The site posed a mixed chemical problem: a patch of leucines and isoleucines, mostly on helices, lay among charged and polar side chains. A binder had to cover the greasy part without burying unpaired charges at its edges. The target was an anti-sigma factor antagonist from Oleidesulfovibrio, possibly just one domain of it, and the binder was an antibody Fv. Nothing was tested at the bench, so the structures and all effects on binding were a model's predictions.

Target sequence: MTVWQSSISDNGALILEGEIDYSVAAQVRTALHRHIESSGGAVVLDMEKVSYIDSTGLALLIELRRKLQEQSREIRISAASVRVRQLFELTQIAPIFGLRKDRAD

Starting design: VH: QVHLQQSGAELLRPGTSVKMSCKASGYTFESYFMGWTKQRPGHGLEWIGDIRLDYDYINYNEKFKGKATLTADKSSSTAYMQFSSLTSEDSAIYYCARFGFSLLAENQRDYWGQGTSVTVSS VL: DIILTQDELSNPVTSGESVSISCRSSKSLQISELVTLLNWFLQRPGQSPQLLIYLASNRASGVSDRFSGSGSGTDFTLEISRVKAEDVGVYYCQQADIFRRTFGGGTKLEIK

Folding the sequences together gives this model.
Amino acid sequence: MTVWQSSISDNGALILEGEIDYSVAAQVRTALHRHIESSGGAVVLDMEKVSYIDSTGLALLIELRRKLQEQSREIRISAASVRVRQLFELTQIAPIFGLRKDRAD
Amino acid sequence: QVHLQQSGAELLRPGTSVKMSCKASGYTFESYFMGWTKQRPGHGLEWIGDIRLDYDYINYNEKFKGKATLTADKSSSTAYMQFSSLTSEDSAIYYCARFGFSLLAENQRDYWGQGTSVTVSS
Amino acid sequence: DIILTQDELSNPVTSGESVSISCRSSKSLQISELVTLLNWFLQRPGQSPQLLIYLASNRASGVSDRFSGSGSGTDFTLEISRVKAEDVGVYYCQQADIFRRTFGGGTKLEIK
Repeated sequence: MTVWQSSISDNGALILEGEIDYSVAAQVRTALHRHIESSGGAVVLDMEKVSYIDSTGLALLIELRRKLQEQSREIRISAASVRVRQLFELTQIAPIFGLRKDRAD
Repeated sequence: QVHLQQSGAELLRPGTSVKMSCKASGYTFESYFMGWTKQRPGHGLEWIGDIRLDYDYINYNEKFKGKATLTADKSSSTAYMQFSSLTSEDSAIYYCARFGFSLLAENQRDYWGQGTSVTVSS
Repeated sequence: DIILTQDELSNPVTSGESVSISCRSSKSLQISELVTLLNWFLQRPGQSPQLLIYLASNRASGVSDRFSGSGSGTDFTLEISRVKAEDVGVYYCQQADIFRRTFGGGTKLEIK
């Protein structure tokens, strides 16, 4: 059973699924870099099915954003689970990925 | 001005419990972490756990799970920590602290209460 | 879990000179090229702790530029230049992860 996986959506978004933590950080980093090398323009991540992410996973996204900025490319997160969205807000990185605050009452 | 006022010193018997408070002022209480730290003489600082109300976030050091209970009341801007089954090892100064957390290396400052001394008599 | 080890300073420090305080982690606190999860705190005698350095090298608001943090991976240093009487106290390093905030054992600074 895999802990995490990635795929490409019909719209070209990179879909991440499962648990993203220190133990898979190198694999995730490789997948992210492979995607940006094989694509152009803005990068869109779909994280709706990410069930867990730690500080290492969050920091990998910050690194990716910086690398894309060097190429004059943008990155955003199109969807995230409630838990992942909360972690992005708790660590104050949600705005730089275009992630809107949870609107649930 | 941000201020954290902790409850007064406690003298308690083994096997009992204690609930100490940390009243916050000068900021939006629910929008920041409130952390709790233990300091025994000769043992340095020991993280207990953190609470943040706007996200219903509570996280404990594994060592203190089942021992410490963190709660907070938005209407009174007061955080609470309850310790159960007291022993002499629980004799310490306990601090509350408001902090922000950021992975982006921007303007960080913490604010600490004055500490609550707990003594568990034999 | 992570163990943070801080060595003792062998002797009191002369006022006006520089001192280095070390912190060593059992596992890397550098979680990416850009992010290292280590804080430094000072606790002066009779006072509450105070954040000095966050994310290994960033000074907290209001902290003197005499304090600087460096290091990555597992080995970290807090440098204090032109040491003053007000710098006396215990210095703690801390793992600065949102999920875990473990402190080191502390390093006492005394001035002769």

Heavy- and light-chain residues carry the prefixes H: and L:, target residues carry none, and numbering runs sequentially along each chain.

At the start, CDR-H1 and CDR-H2 surrounded Leu90, while CDR-H3 reached Leu58, Ile62, Thr91, Ile93 and Ile96. CDR-L1 ran along the helix from Ser55 to Arg66, and CDR-L3 met Asp54, Ser55, Leu87 and Leu90.

Trial 1 paired H:Y55R with H:L103H and scored far below the starting design. In CDR-H2, H:Tyr55 had rested against Gln86, Glu89 and Leu90, hydrogen-bonding to Glu89. In CDR-H3, H:Leu103 had contacted Leu58, Ile62 and Thr91, with a backbone hydrogen bond to the last. The variant could not be placed reliably. A polar histidine probably suited that greasy patch poorly, but neither mutation was tested alone.

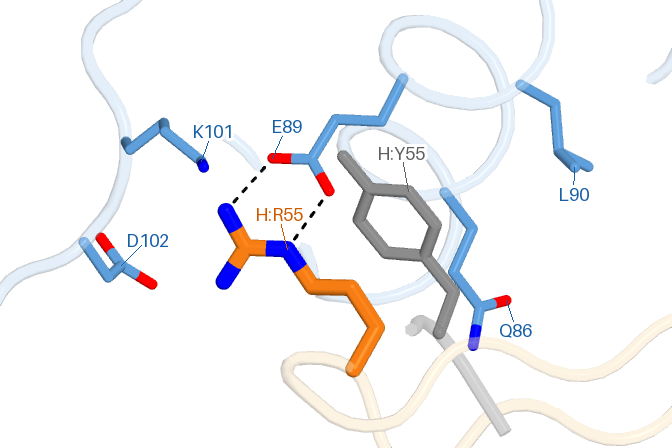
H:Y55R near target Gln86, Glu89 and Leu90, with the old side chain in gray, the new one in orange and target residues in blue. Each close-up shows one of several predicted models, with close polar atoms joined by dashes; the text goes by what most predictions agree on, which may be fewer bonds.

In trial 2, H:F101L also scored far below the start. H:Phe101 of CDR-H3 had leaned on Thr91 and hydrogen-bonded to Gln92 through its backbone. With leucine, no dependable binding arrangement emerged, suggesting that this version of the interface relied on the larger ring.

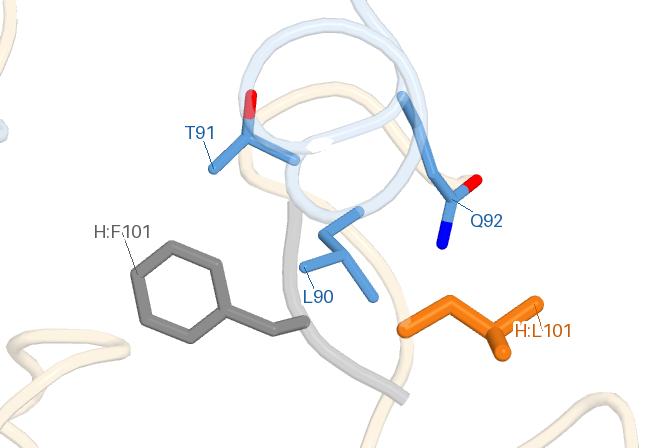
H:F101L laid onto the earlier design's pose, beside target Leu90, Thr91 and Gln92.

Trial 3 combined L:S32T and L:L34R in CDR-L1 and scored below the start. L:Ser32 had touched Ala59 and Glu63, and L:Leu34 had touched Glu63 and Arg66. The new geometry was uncertain. An arginine beside Arg66 could have been repelled, although the threonine's added bulk might also have mattered.

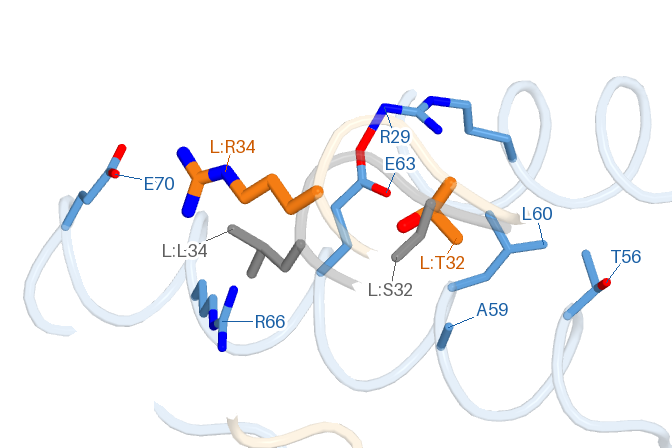
L:S32T and L:L34R near target Ala59, Glu63 and Arg66.

With L:F99K, trial 4 scored far below the start. This CDR-L3 phenylalanine had lain against Asp54 and Leu87. Lysine might in principle have paired with Asp54, but no trustworthy complex was predicted, perhaps because Leu87 lost its nonpolar cover.

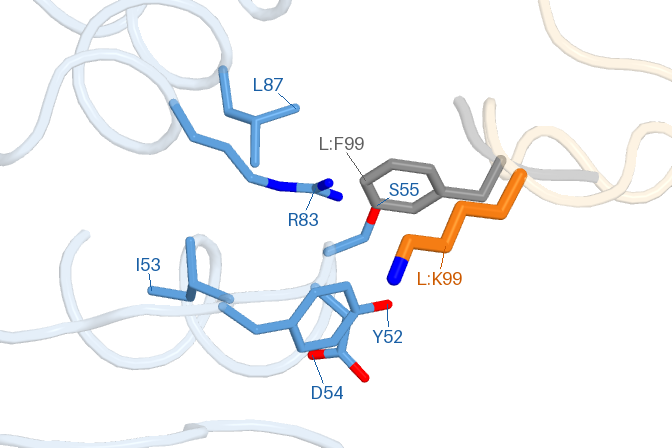
L:F99K laid onto the earlier design's pose, near target Asp54, Ser55 and Leu87.

Trial 5 introduced L:I31R, which scored above the start and became the best design so far. In CDR-L1, L:Ile31 had contacted Ser55, Thr56 and Ala59. Arginine gave up Ala59 but kept the other two and added a hydrogen bond to Ser55. Next door, L:Ser32 gained a hydrogen bond to the Ala59 backbone, while H:Ser102 eased away from Gln92. The hydroxyl-bearing start of this helix seemed to suit a side chain that could both lie along it and donate a hydrogen bond.

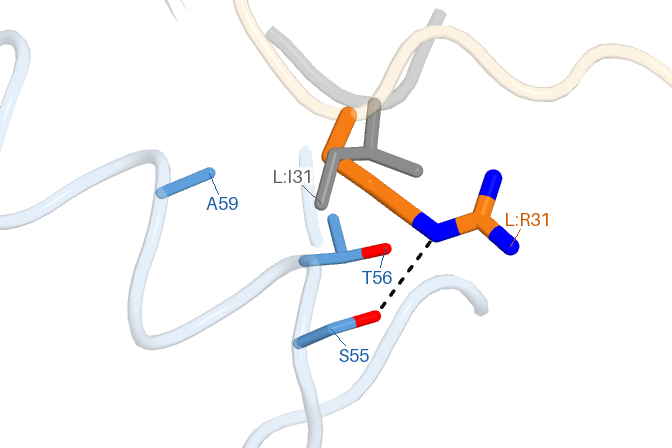
L:I31R beside target Ser55, Thr56 and Ala59.

Trial 6 returned to H:F101L, now alongside L:Arg31, and scored about level with the best design so far, so it was not kept. Leucine only grazed Leu90 and Thr91, and the backbone bond to Gln92 disappeared. Meanwhile, L:Ile98 reached Thr91, H:Ser102 regained Gln92 and L:Glu33 settled against Glu63. These contacts may have compensated. Set beside trial 2, the result showed that a mutation's cost could depend on the rest of the design.

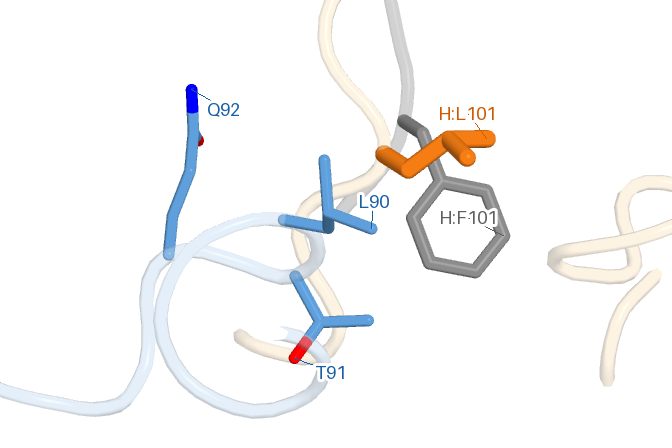
H:F101L beside target Leu90, Thr91 and Gln92.

L:I98Y, in trial 7, scored below the best design so far. The CDR-L3 isoleucine had by then been resting on Leu87. Tyrosine reached both Leu87 and Thr91, but neighboring L:Phe99 lost its own contact with Leu87. The larger ring may have crowded out a useful neighbor.

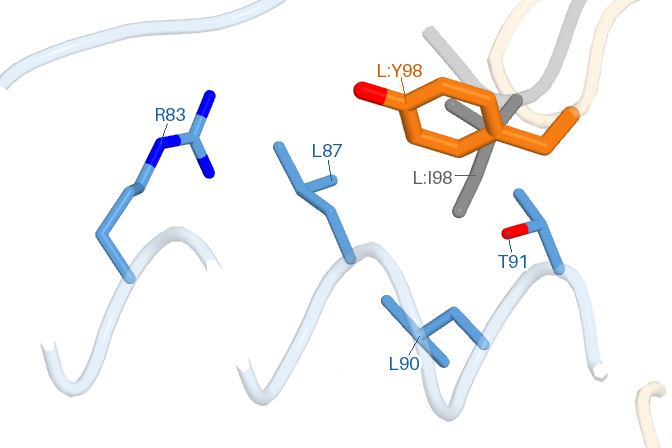
L:I98Y among target Leu87, Leu90 and Thr91.

Trial 8 joined H:Y55W to H:L104Q and scored far below the best design so far. H:Tyr55 had covered Gln86, Glu89 and Leu90, and H:Leu104 of CDR-H3 had nestled among Ile62, Ile93 and Ile96. The variant's placement was unreliable. Three isoleucines offered an amide no side-chain partner, making glutamine a plausible culprit, though the bulky tryptophan could not be cleared.

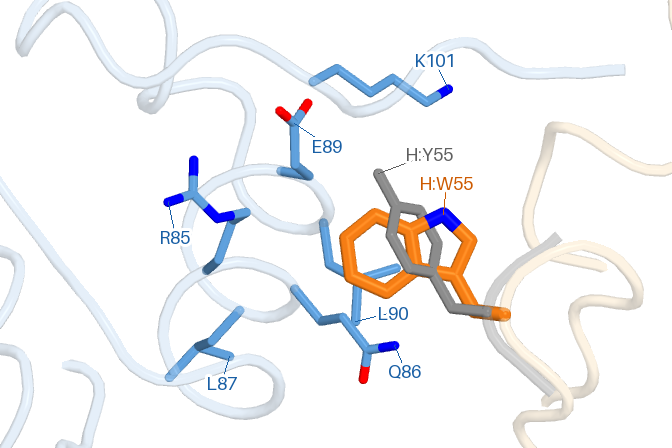
H:Y55W laid onto the earlier design's pose, near target Gln86, Glu89 and Leu90.

In trial 9, H:F33D scored below the best design so far. The CDR-H1 phenylalanine had pressed on Leu90, which aspartate hardly reached, and H:Tyr55 lost that contact too. New contacts from L:Glu33 and L:Ile98 did not make up the difference. A short, charged side chain was probably poor cover for a leucine.

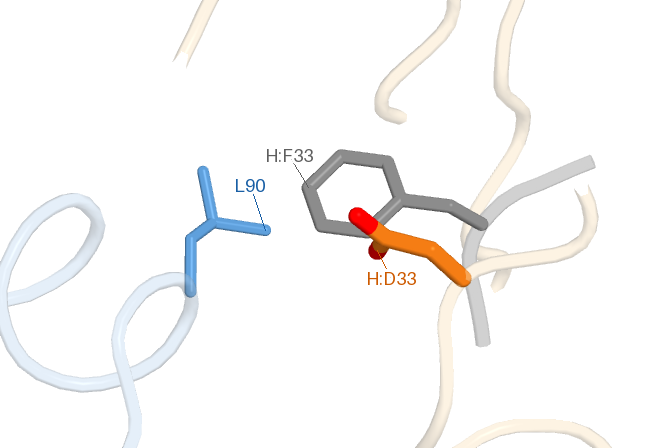
H:F33D beside target Leu90.

Trial 10, H:S102L, scored far below the best design so far. This CDR-H3 serine had only brushed Thr91 and Gln92, yet replacing it left no credible binding mode. Its faint contacts did not explain so large a drop; the loop may have needed a small residue there.

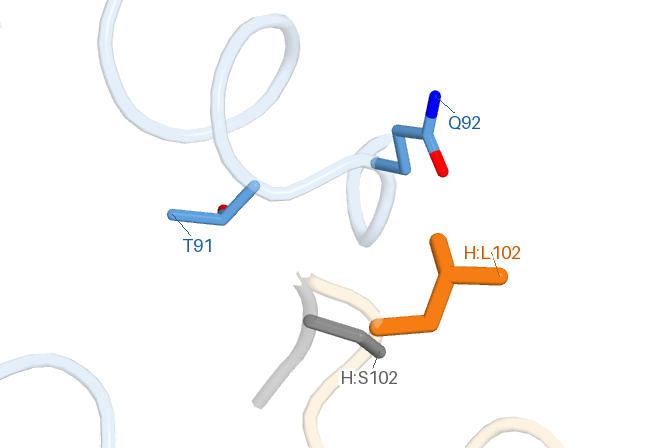
H:S102L near target Thr91 and Gln92.

H:Y55F followed in trial 11 and scored below the best design so far. Phenylalanine kept the contacts with Gln86, Glu89 and Leu90, and L:Glu33 gained one with Glu63. Tyrosine's hydrogen bond to Glu89 was already absent from the design being compared, so the contacts left the decline unexplained.

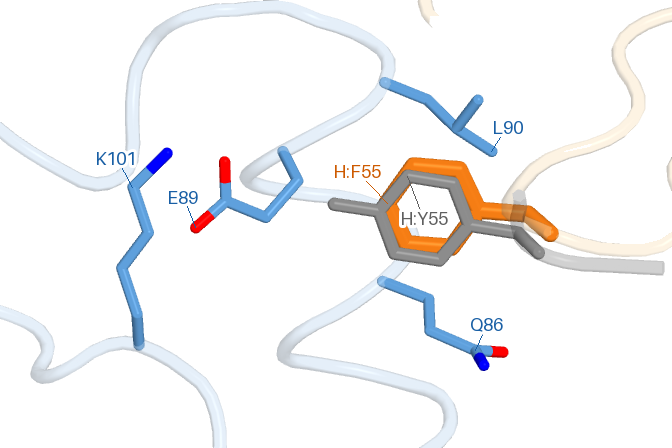
H:Y55F against target Gln86, Glu89 and Leu90.

Trial 12 made L:L34D, which scored above the best design so far and was carried forward with L:Arg31. Leucine had simply leaned on Arg66, whereas aspartate kept that contact and added a salt bridge. L:Glu33 also gained a salt bridge to Lys67 and a contact with Glu63, and H:Ser102 returned to Gln92. The new carboxylate sat near the like-charged Glu63, but pairing with the basic residues apparently outweighed that repulsion.

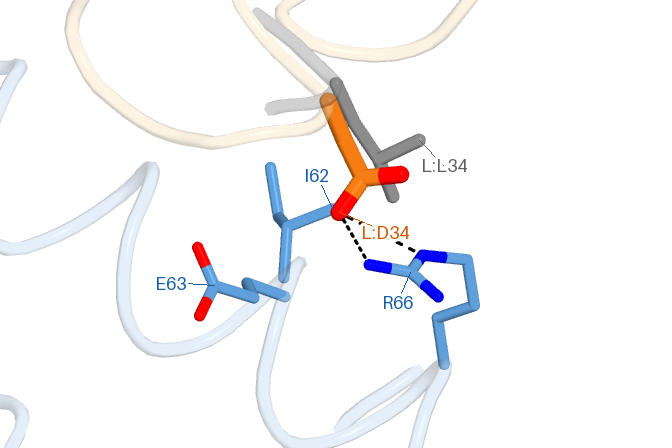
L:L34D near target Ile62, Glu63 and Arg66.

In trial 13, H:S102D together with L:D34T scored far below the new best design so far. H:Ser102 had been touching Gln92, and L:Asp34 had been paired with Arg66. No convincing complex resulted. Threonine could not form the salt bridge, and the new aspartate put a charge beside the two CDR-H3 leucines; either could have been responsible.

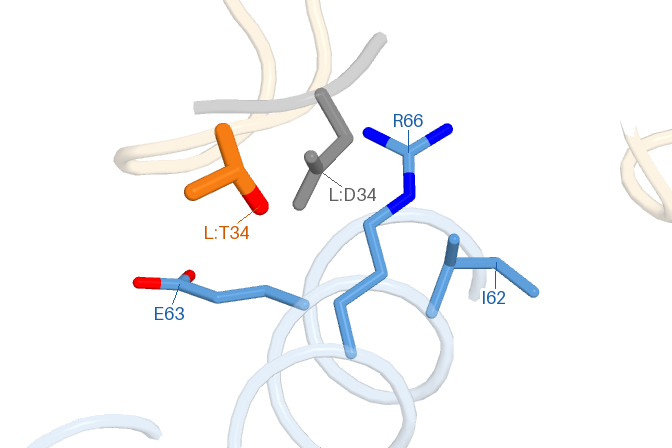
L:D34T near target Ile62, Glu63 and Arg66.

Trial 14 changed that light-chain position alone, with L:D34N, and scored far below the best design so far. Asparagine is nearly the shape of aspartate but neutral, and the variant could not be positioned with confidence. This pointed to the charge pairing with Arg66. Since the original leucine had supported a complex, its nonpolar contact may have been a partial substitute that asparagine could not offer.

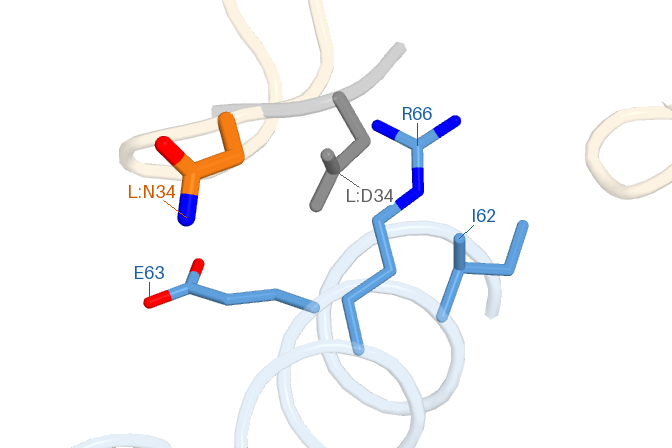
L:D34N near target Ile62, Glu63 and Arg66.

With H:L104I, trial 15 scored much the same as the best design so far and was set aside. Isoleucine retained Ile62 and Ile96 but missed Ile93, and H:Ser102 slipped off Gln92. The patch seemed to tolerate different branching in an equally greasy side chain.

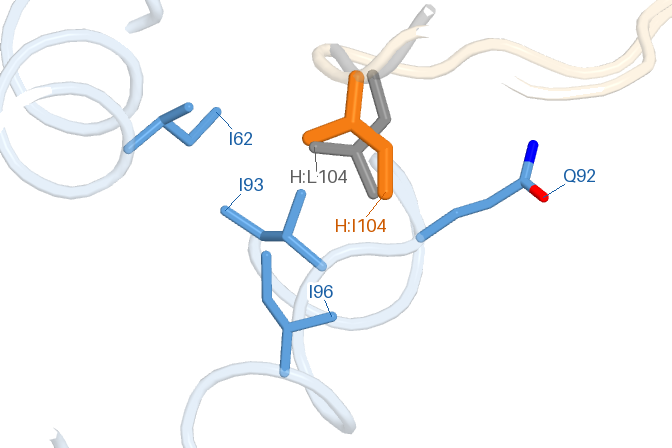
H:L104I among target Ile62, Ile93 and Ile96.

Trial 16 tested H:F33Y, which scored below the best design so far. Tyrosine preserved the contact with Leu90 and added a hydrogen bond to its backbone, so the contacts alone did not account for the loss. Stripping water from the hydroxyl may have cost more than the bond returned, which would fit the poor showing of polar aspartate here.

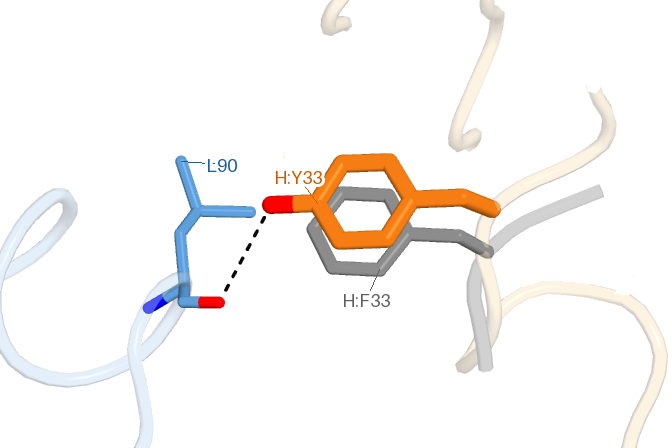
H:F33Y beside target Leu90.

Trial 17 brought H:Y55P together with H:G100Q and scored above the best design so far; both mutations were kept. Proline still contacted Gln86, Glu89 and Leu90, though it lacked the hydrogen bond to Glu89 that tyrosine had regained. In CDR-H3, H:Gly100 had scarcely reached Gln92, whereas glutamine lay against it and hydrogen-bonded to it. H:Asp54 gained a salt bridge to Lys101, L:Phe99 recovered its contact with Asp54, and H:Ser102 left Gln92. Proline may have reshaped CDR-H2 while glutamine supplied a polar partner, but their contributions could not be separated.

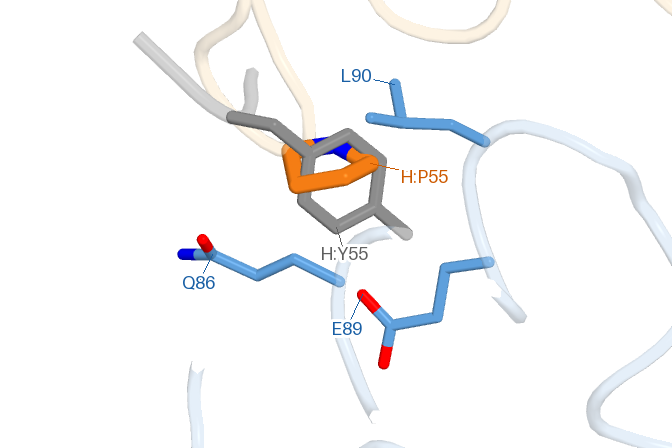
H:Y55P against target Gln86, Glu89 and Leu90.

Trial 18 repeated H:L104I on this background, scored about even with the best design so far, and was not adopted. Again isoleucine kept Ile62 and Ile96 and lost Ile93, while L:Val35 picked up a contact with Ile62.

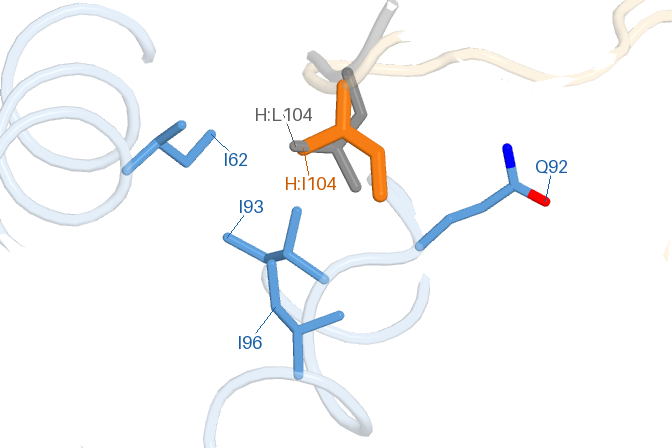
H:L104I among target Ile62, Ile93 and Ile96.

The overall best design was the one from trial 17, carrying L:I31R, L:L34D, H:Y55P and H:G100Q. It scored far above the start, and its interface was predicted with confidence.

Final design: VH: QVHLQQSGAELLRPGTSVKMSCKASGYTFESYFMGWTKQRPGHGLEWIGDIRLDPDYINYNEKFKGKATLTADKSSSTAYMQFSSLTSEDSAIYYCARFQFSLLAENQRDYWGQGTSVTVSS VL: DIILTQDELSNPVTSGESVSISCRSSKSLQRSEDVTLLNWFLQRPGQSPQLLIYLASNRASGVSDRFSGSGSGTDFTLEISRVKAEDVGVYYCQQADIFRRTFGGGTKLEIK

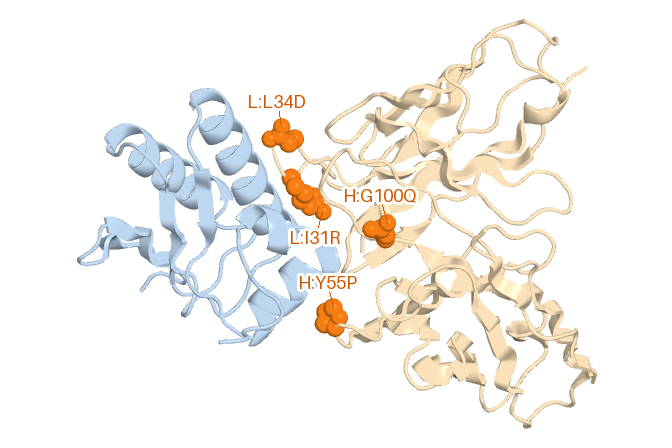
The whole final complex, with the target in pale blue, the binder in pale orange and side chains that differ from the start as orange spheres.

Across the center of this site, the predictions favored nonpolar cover: H:Phe33 on Leu90, L:Ile98 and L:Phe99 on Leu87, H:Leu103 on Leu58 and Ile62, and leucine or isoleucine at H:104 against the isoleucine cluster. H:Phe101 was the safer choice at Thr91, since leucine was tolerated in only one of the backgrounds tried.

Around the edge, they favored matched polar partners: L:Arg31 hydrogen-bonding to Ser55, L:Asp34 pairing with Arg66, and L:Glu33 reaching Arg29, Arg66 and Lys67. H:Pro55 and H:Gln100 were favored as a pair, accompanied by a hydrogen bond to Gln92 and a salt bridge from H:Asp54 to Lys101.

The predictions argued against charged or polar replacements at H:33 and L:99, extra bulk at H:102 and L:98, and neutralizing L:Asp34. Polar residues at H:103 and H:104 also looked risky, although they were tried only in combinations. An added contact was no guarantee of better predicted binding, and changes fared best when they served the polar edge while leaving the greasy center covered.